# Binder design against the Arp2/3 complex 41 kDa subunit

The target is the Arp2/3 complex 41 kDa subunit from Gastropoda.

Target sequence: MTEVHDFGIAPVTCHTFDKNRTGLALSHNDSNVKIYKKSANKWQETDTLSEHGQRVTSIDWAPNSNRIVTCSADRNAFVWMLEDGKWKQVLVIPRINRAATFVRWSPKENKFAVASGSRLIAICYYDVENNWWLSHHIKKPIRSTVTW

Starting binder: GDSDDVRWFIVERSTDDGKLYSVSLSEKQLKNLGSISPDSYIVVDLSDFVFDDKEYKEKLAKFDKLASKDDFTLDELIELLKLQDYLFNKIFS

Predicted complex (target, then binder):
Amino acid sequence: MTEVHDFGIAPVTCHTFDKNRTGLALSHNDSNVKIYKKSANKWQETDTLSEHGQRVTSIDWAPNSNRIVTCSADRNAFVWMLEDGKWKQVLVIPRINRAATFVRWSPKENKFAVASGSRLIAICYYDVENNWWLSHHIKKPIRSTVTW
Amino acid sequence: GDSDDVRWFIVERSTDDGKLYSVSLSEKQLKNLGSISPDSYIVVDLSDFVFDDKEYKEKLAKFDKLASKDDFTLDELIELLKLQDYLFNKIFS
């Protein structure tokens, strides 16, 4: 089955659905992420995530923990959690030297990967003792191709 | 001109594995689903993160071959997403 959703004249350059596919996060190639909720077969914008300093390049919605991770050309990532009806953010510094291009939660949702134009993938994980996100790097010896 | 204001869509497709996949397409791409020339897409080459797993190697080869094309059908784009999902999840396993 194919379903088509219209999002207007601004490009949709990245998007992600929540578990039930009734929540949607997307970006229009700017520094914002817009959150939509589907109700009565209509998508309505409910929130804007506005912390990145440059265009958002990738978004991933963790289905079980209901957390969102975003990454950007500003070389940062944010983890977003819905608390008391508001999306709260935590800055993650992947320690990459080029624009981030791709982000994805691990299946267990306890860490995520950030790719960039460099040959390194940053694996970001939460340090419970210090209450912050840390990163380590995996070297990929083959170039990655990044389009759409 | 007025034709420069192209609408953008998110297209969801269910597949025979019971999962839903989605791509964002411009109105022009949506009008020609047999030959989509995407402006960009994200491909993470994970070839060196694979153990001696035959299934992984076969899917990686299939992904690399498909990703080398200049244009795609919608089905091919969905297949790329399925392969990328499988391959990427293996680096965490």

All structures and binding effects described here were computed, and none was measured.

## The binder's two strands

The first variant combined W8I and R13M in strand 1. Binder W8 had formed backbone hydrogen bonds with target F7 and G8 and rested against A10 and P11, while binder R13 had hydrogen-bonded to target T2. The modelled interface deteriorated. I8 touched target P11 and V12 but lacked the backbone bonds, and M13 met T2 without a hydrogen bond. Looser strand pairing was a likely cause, though neither replacement could be blamed individually.

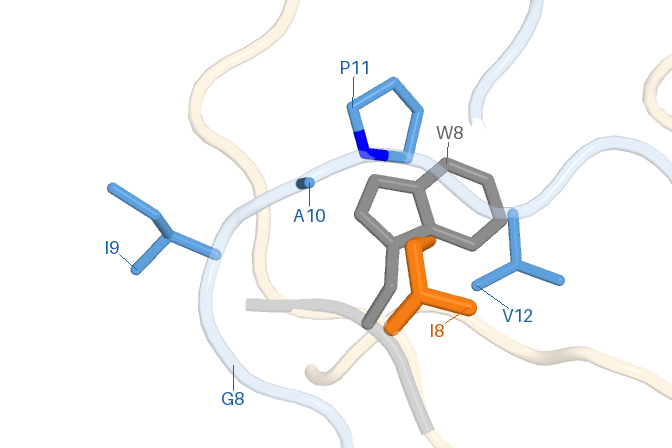
W8I near target G8, I9, A10, P11 and V12, with the old side chain gray, the new one orange and target residues blue. Only one of the repeated predictions is pictured each time, with dashes for its possible hydrogen bonds; the text goes by what most predictions agree on, which may be fewer bonds.

L20I altered a strand 2 residue that had lain against target R21. With this replacement the modelled interface improved, and the variant became the incumbent. I20 still leaned on R21. Elsewhere, binder V44 reached target K140, and binder S14 traded one hydrogen bond to target M1 for packing against it. Isoleucine's branched side chain favors strands and may have steadied this one, but the local contacts did not explain the gain.

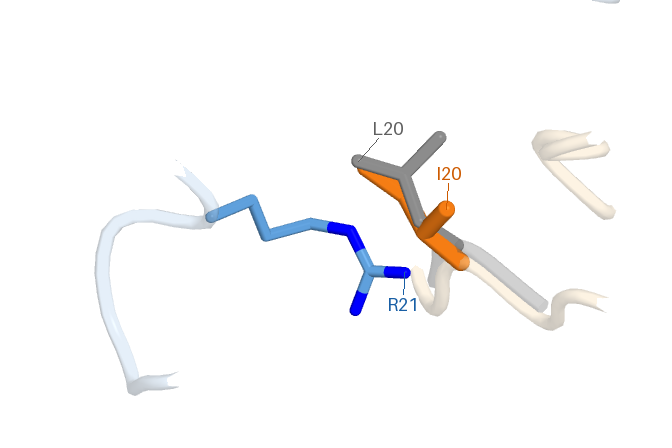
L20I beside target R21.

## Helices 1 and 2

Q29K and L60I came together. Binder Q29, in helix 1, had made no lasting target contact, whereas L60, in helix 2, had touched target I142. Relative to the incumbent, the modelled interface deteriorated. Neither new residue held a contact, and hydrogen bonds from binder I42 and Q84 to the backbone of target T145 and V146, respectively, disappeared. Isoleucine suits helices less well than leucine and may have disturbed this region, although a contribution from K29 could not be excluded.

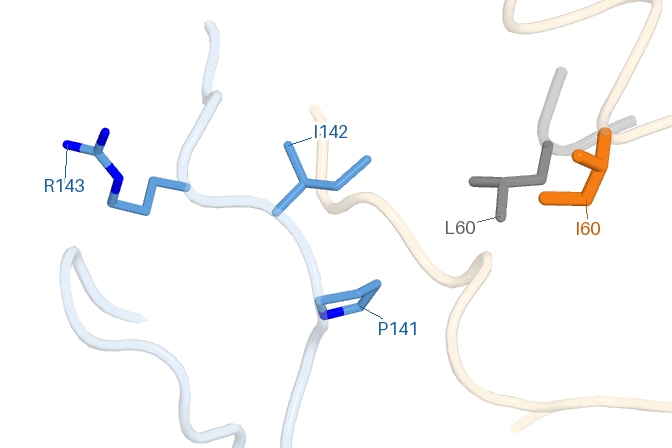
L60I with target P141, I142 and R143.

## The surface around target H15

The next variant carried S22Y and L25F in strand 2. Binder S22 had hydrogen-bonded to target H15 and nestled against H15 and F17; binder L25 had no regular target partner. The modelled interface deteriorated sharply, with no reliable placement of the binder. There were therefore no new contacts to interpret. Tyrosine may have crowded a space suited to serine, or phenylalanine may have upset the binder's own fold.

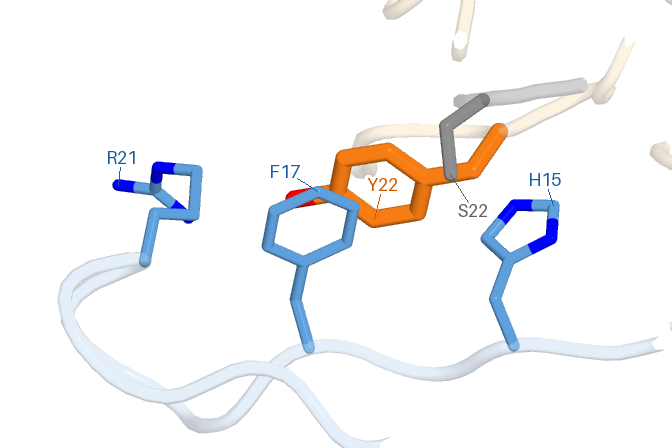
S22Y near target H15, F17 and R21.

E12L was paired with S22A, a different replacement of the same serine. Binder E12 had paired its backbone with target E3, despite their like charges, hydrogen-bonded to H5, packed against H5 and F17, and formed a salt bridge with R21. Here too the modelled interface deteriorated greatly, and no dependable pose emerged. Alanine could hardly have crowded the site, so lost polar bonds seemed the likelier cause. Both variants lacking S22 had removed its hydroxyl, but each also carried a second replacement.

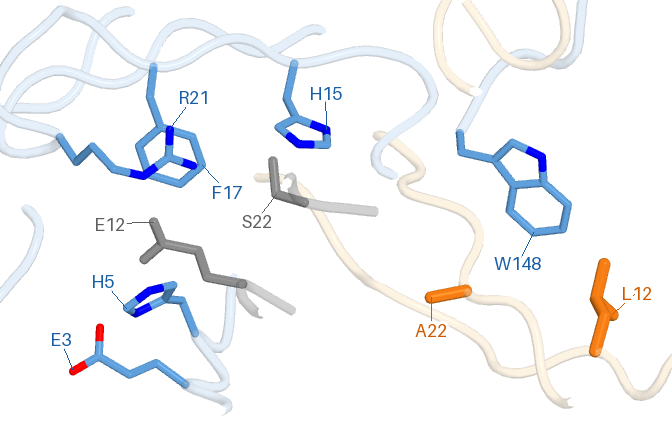
E12L and S22A, laid onto the earlier design's pose, with target E3, H5, H15, F17, R21 and W148.

S24G and L25S shortened neighboring strand 2 residues. Binder S24 had touched target V12 and hydrogen-bonded to its backbone, while L25 had stayed clear of the target. This pair made the modelled interface deteriorate. G24 only grazed target H15, S25 found no partner, and the binder shifted. A new salt bridge from binder D48 to target R119 did not compensate. The missing hydroxyl at position 24 or a more flexible strand could have been responsible.

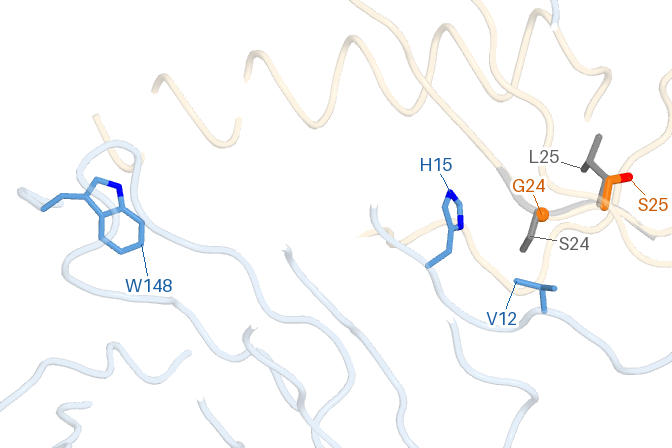
S24G and L25S with target V12, H15 and W148.

## The central loop and helix 3

I42Y replaced a binder loop residue that had packed against target T101 and shared a backbone hydrogen bond with T145. The modelled interface was essentially unchanged, so the incumbent stayed. Y42 kept the T101 contact but not the backbone bond, suggesting that this bond was dispensable and that the ring offered no net benefit.

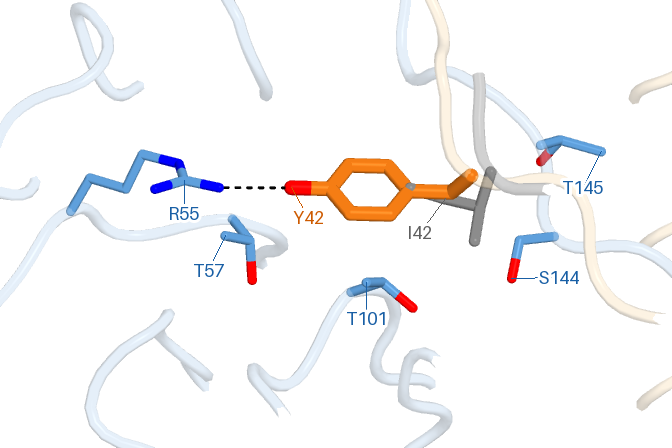
I42Y among target R55, T57, T101, S144 and T145.

F88L and F92L exchanged two aromatic residues of helix 3 for leucines. Binder F88 had contacted target F102, R104 and I142, and binder F92 had spread across target W105, S106, P107, K111, F112 and A113. The modelled interface improved, making this the new incumbent, with I20 retained. L88 kept F102 and R104, while L92 kept only S106 and A113. The pose shifted: binder F49 gained target I121, binder V23 and P38 left target W148, and the backbone bond to T145 was lost. Smaller hydrophobic side chains may have let the helix seat more comfortably, although the credit belonged to the pair.

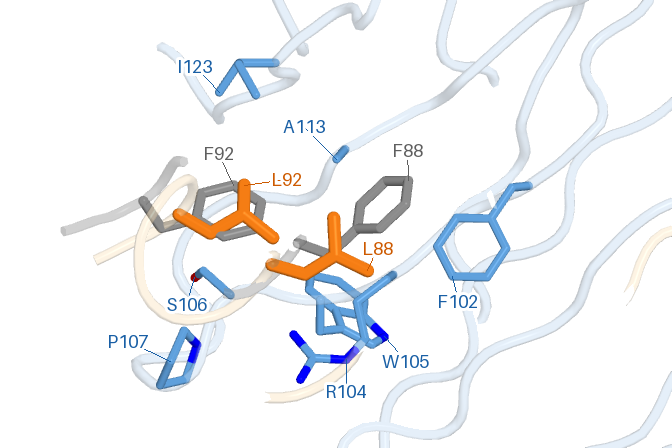
F88L and F92L with target F102, R104, W105, S106, P107, A113 and I123.

D45Y and N89G were then applied to that design. In the loop, binder D45 had formed a salt bridge with target R119; in helix 3, binder N89 had hydrogen-bonded to target R104 and touched P107. The modelled interface deteriorated. In a displaced pose, Y45 merely brushed target P141, I142 and R143, and G89 scarcely reached P107. Both polar links to the target's arginines were gone, which plausibly explained the result, and glycine may also have loosened the helix end.

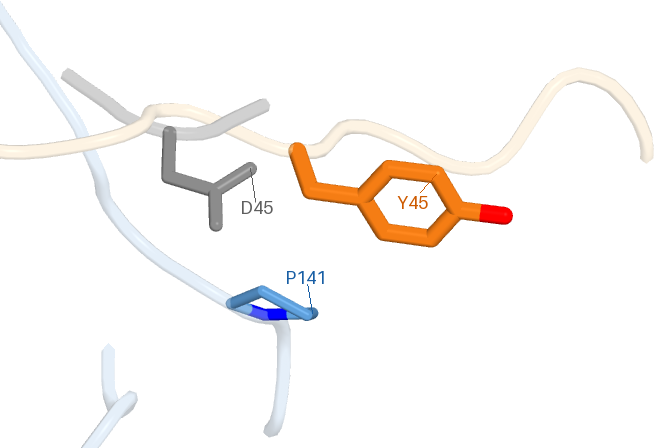
D45Y near target P141, with the old binder laid onto the new pose.

Another variant combined the loop replacements D48G and F49Y. Binder D48 had only skimmed target K139, K140 and P141, while F49 had packed against target I121, I138 and K139. The modelled interface held level, and the incumbent remained. G48 was still peripheral, and Y49 kept both isoleucines while exchanging K139 for K140. Retaining an aromatic ring probably preserved the hydrophobic contact.

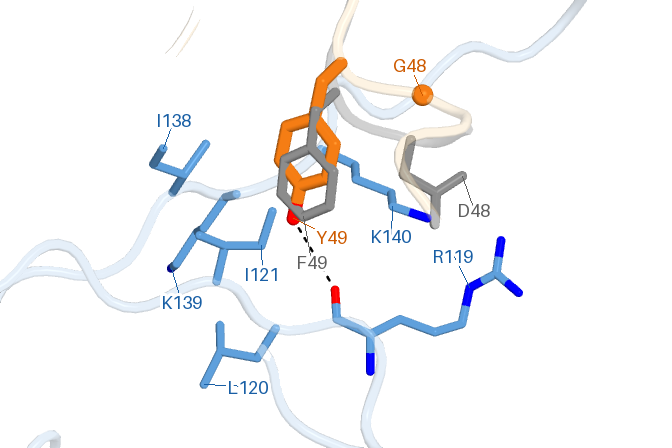
D48G and F49Y with target R119, L120, I121, I138, K139 and K140.

## Strand 1, helix 3 and the loops

F9Y and D85W touched separate parts of the interface. Binder F9 had lain along target V4, H5 and D6, and binder D85 had made a salt bridge with target R104. No appreciable change in the modelled interface followed, and neither replacement was kept. Y9 reproduced the old contacts, while W85 packed against R104. Tryptophan can lie favorably against arginine, which may have offset the lost charge pairing.

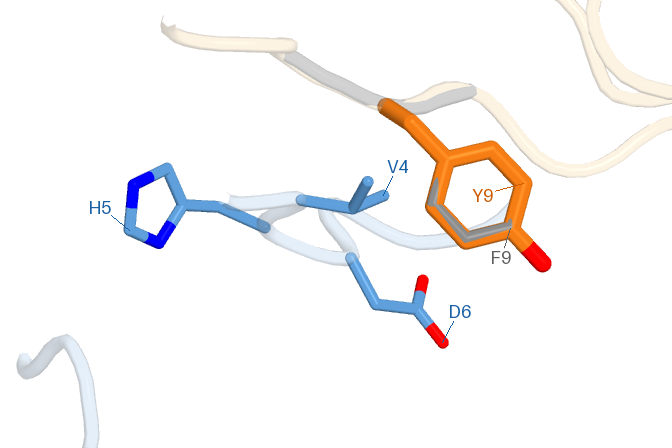
F9Y alongside target V4, H5 and D6.

V44A and D48Q both fell in the central loop. Binder V44 had rested on target F102 and A115, whereas D48 had made only glancing contacts. The modelled interface stayed about the same, leaving the incumbent in place. A44 lost steady contact, and Q48 lightly touched target R119, I121, I138 and P141. The valine's packing was apparently expendable, at least alongside Q48.

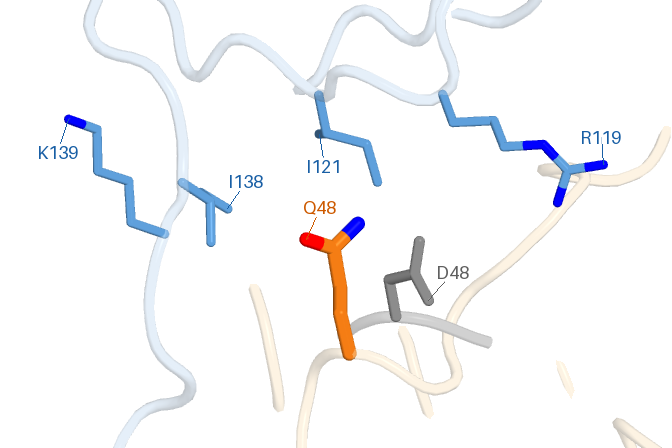
D48Q near target R119, I121, I138 and K139.

D5R and L46G changed two binder loop residues that had barely reached the target, D5 at I9 and L46 at I121. The modelled interface deteriorated severely. R5 still just brushed I9, and G46 made no stable contact. The pose shifted, pulling binder V44 from target F102 and binder F49 from target I121, while binder V23 and P38 returned to target W148. The original contacts were too faint to explain the loss. L46 may have supported the loop's shape, though the charge reversal at position 5 could also have mattered.

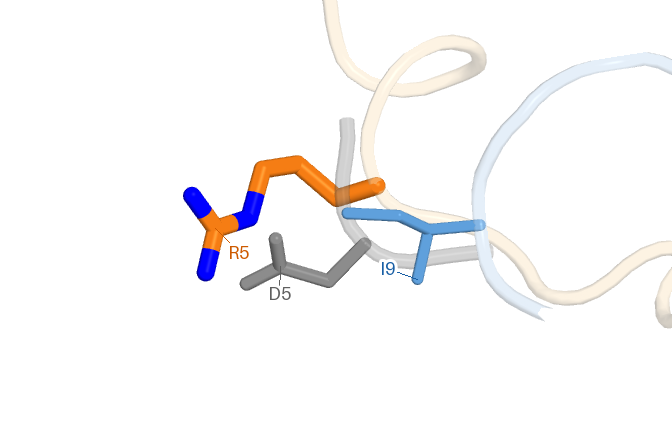
D5R beside target I9.

## The surfaces around target R21 and R104

E12D was combined with S93I. Binder E12 had engaged target E3, H5, F17 and R21, while the terminal S93 had hardly touched target K111. Against the incumbent, the modelled interface deteriorated. D12 preserved the backbone pairing, the H5 hydrogen bond and the R21 salt bridge, but packed against E3 instead of H5 and F17. I93 gained a backbone hydrogen bond to K111 and contact with target W148. Glutamate's extra length may have mattered as well as its charge, although I93's effect was not separated.

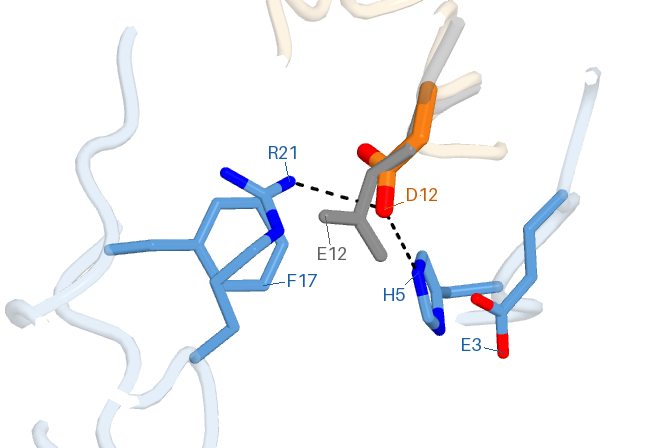
E12D with target E3, H5, F17 and R21.

E12S and L88Y changed that same glutamate, with its salt bridge to target R21, and the helix 3 leucine that had packed against target F102 and R104. A large deterioration of the modelled interface resulted. S12 kept the backbone pairing and hydrogen-bonded to R21, but lost the salt bridge and the H5 and F17 contacts. Y88 additionally reached target A113, I121, I142 and T145, while the pose shifted and binder F49 left I121. The bulkier ring may have displaced the loop, compounding the loss of glutamate.

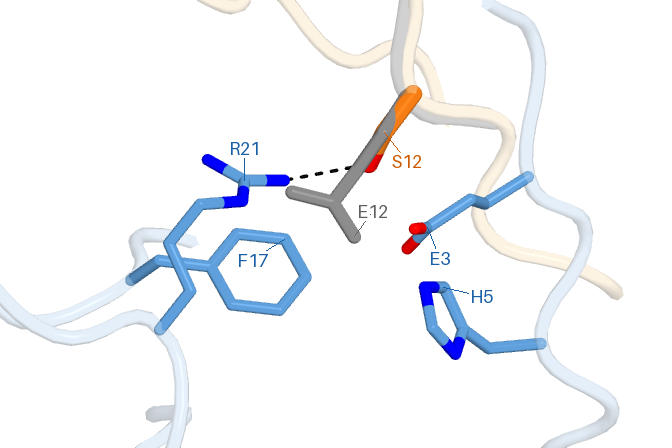
E12S with target E3, H5, F17 and R21.

## The interface as a whole

The best design carried L20I, F88L and F92L. Its modelled interface improved greatly over the start and was predicted with confidence.

Final binder: GDSDDVRWFIVERSTDDGKIYSVSLSEKQLKNLGSISPDSYIVVDLSDFVFDDKEYKEKLAKFDKLASKDDFTLDELIELLKLQDYLLNKILS

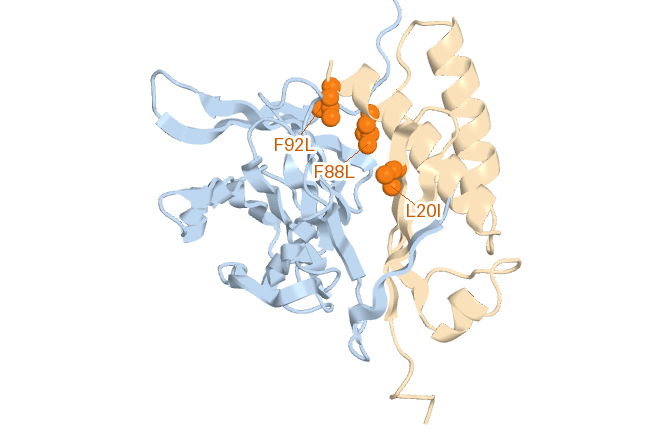
The final complex, with the target pale blue, the binder pale orange and side chains that differ from the start as orange spheres.

The predictions favored a binder strand paired along target M1 to G8, with W8 against target A10 and P11 and an aromatic residue at position 9. Binder I10, never varied, supplied hydrophobic contact with target F7, V12, H15, F17 and L24. Nearby, the favored arrangement had glutamate at 12 reaching target H5 and R21, isoleucine at 20, and serines at 22 and 24 bonding to target H15 and the V12 backbone.

On the other surface, the predictions favored leucines at binder positions 88 and 92, against target F102 and R104 and against S106 and A113, respectively. They also favored an aromatic residue at 49 over target I121 and I138, with binder D45 and N89 bonding to target R119 and R104. Binder positions 44, 48 and 85 appeared more tolerant.

The changes to avoid, on evidence mostly from paired replacements, were shortening or neutralizing binder E12, removing the strand 2 serines, restoring an aromatic ring at 88, and placing glycine at 24, 46 or 89. Extra contacts alone did not reliably improve the modelled interface.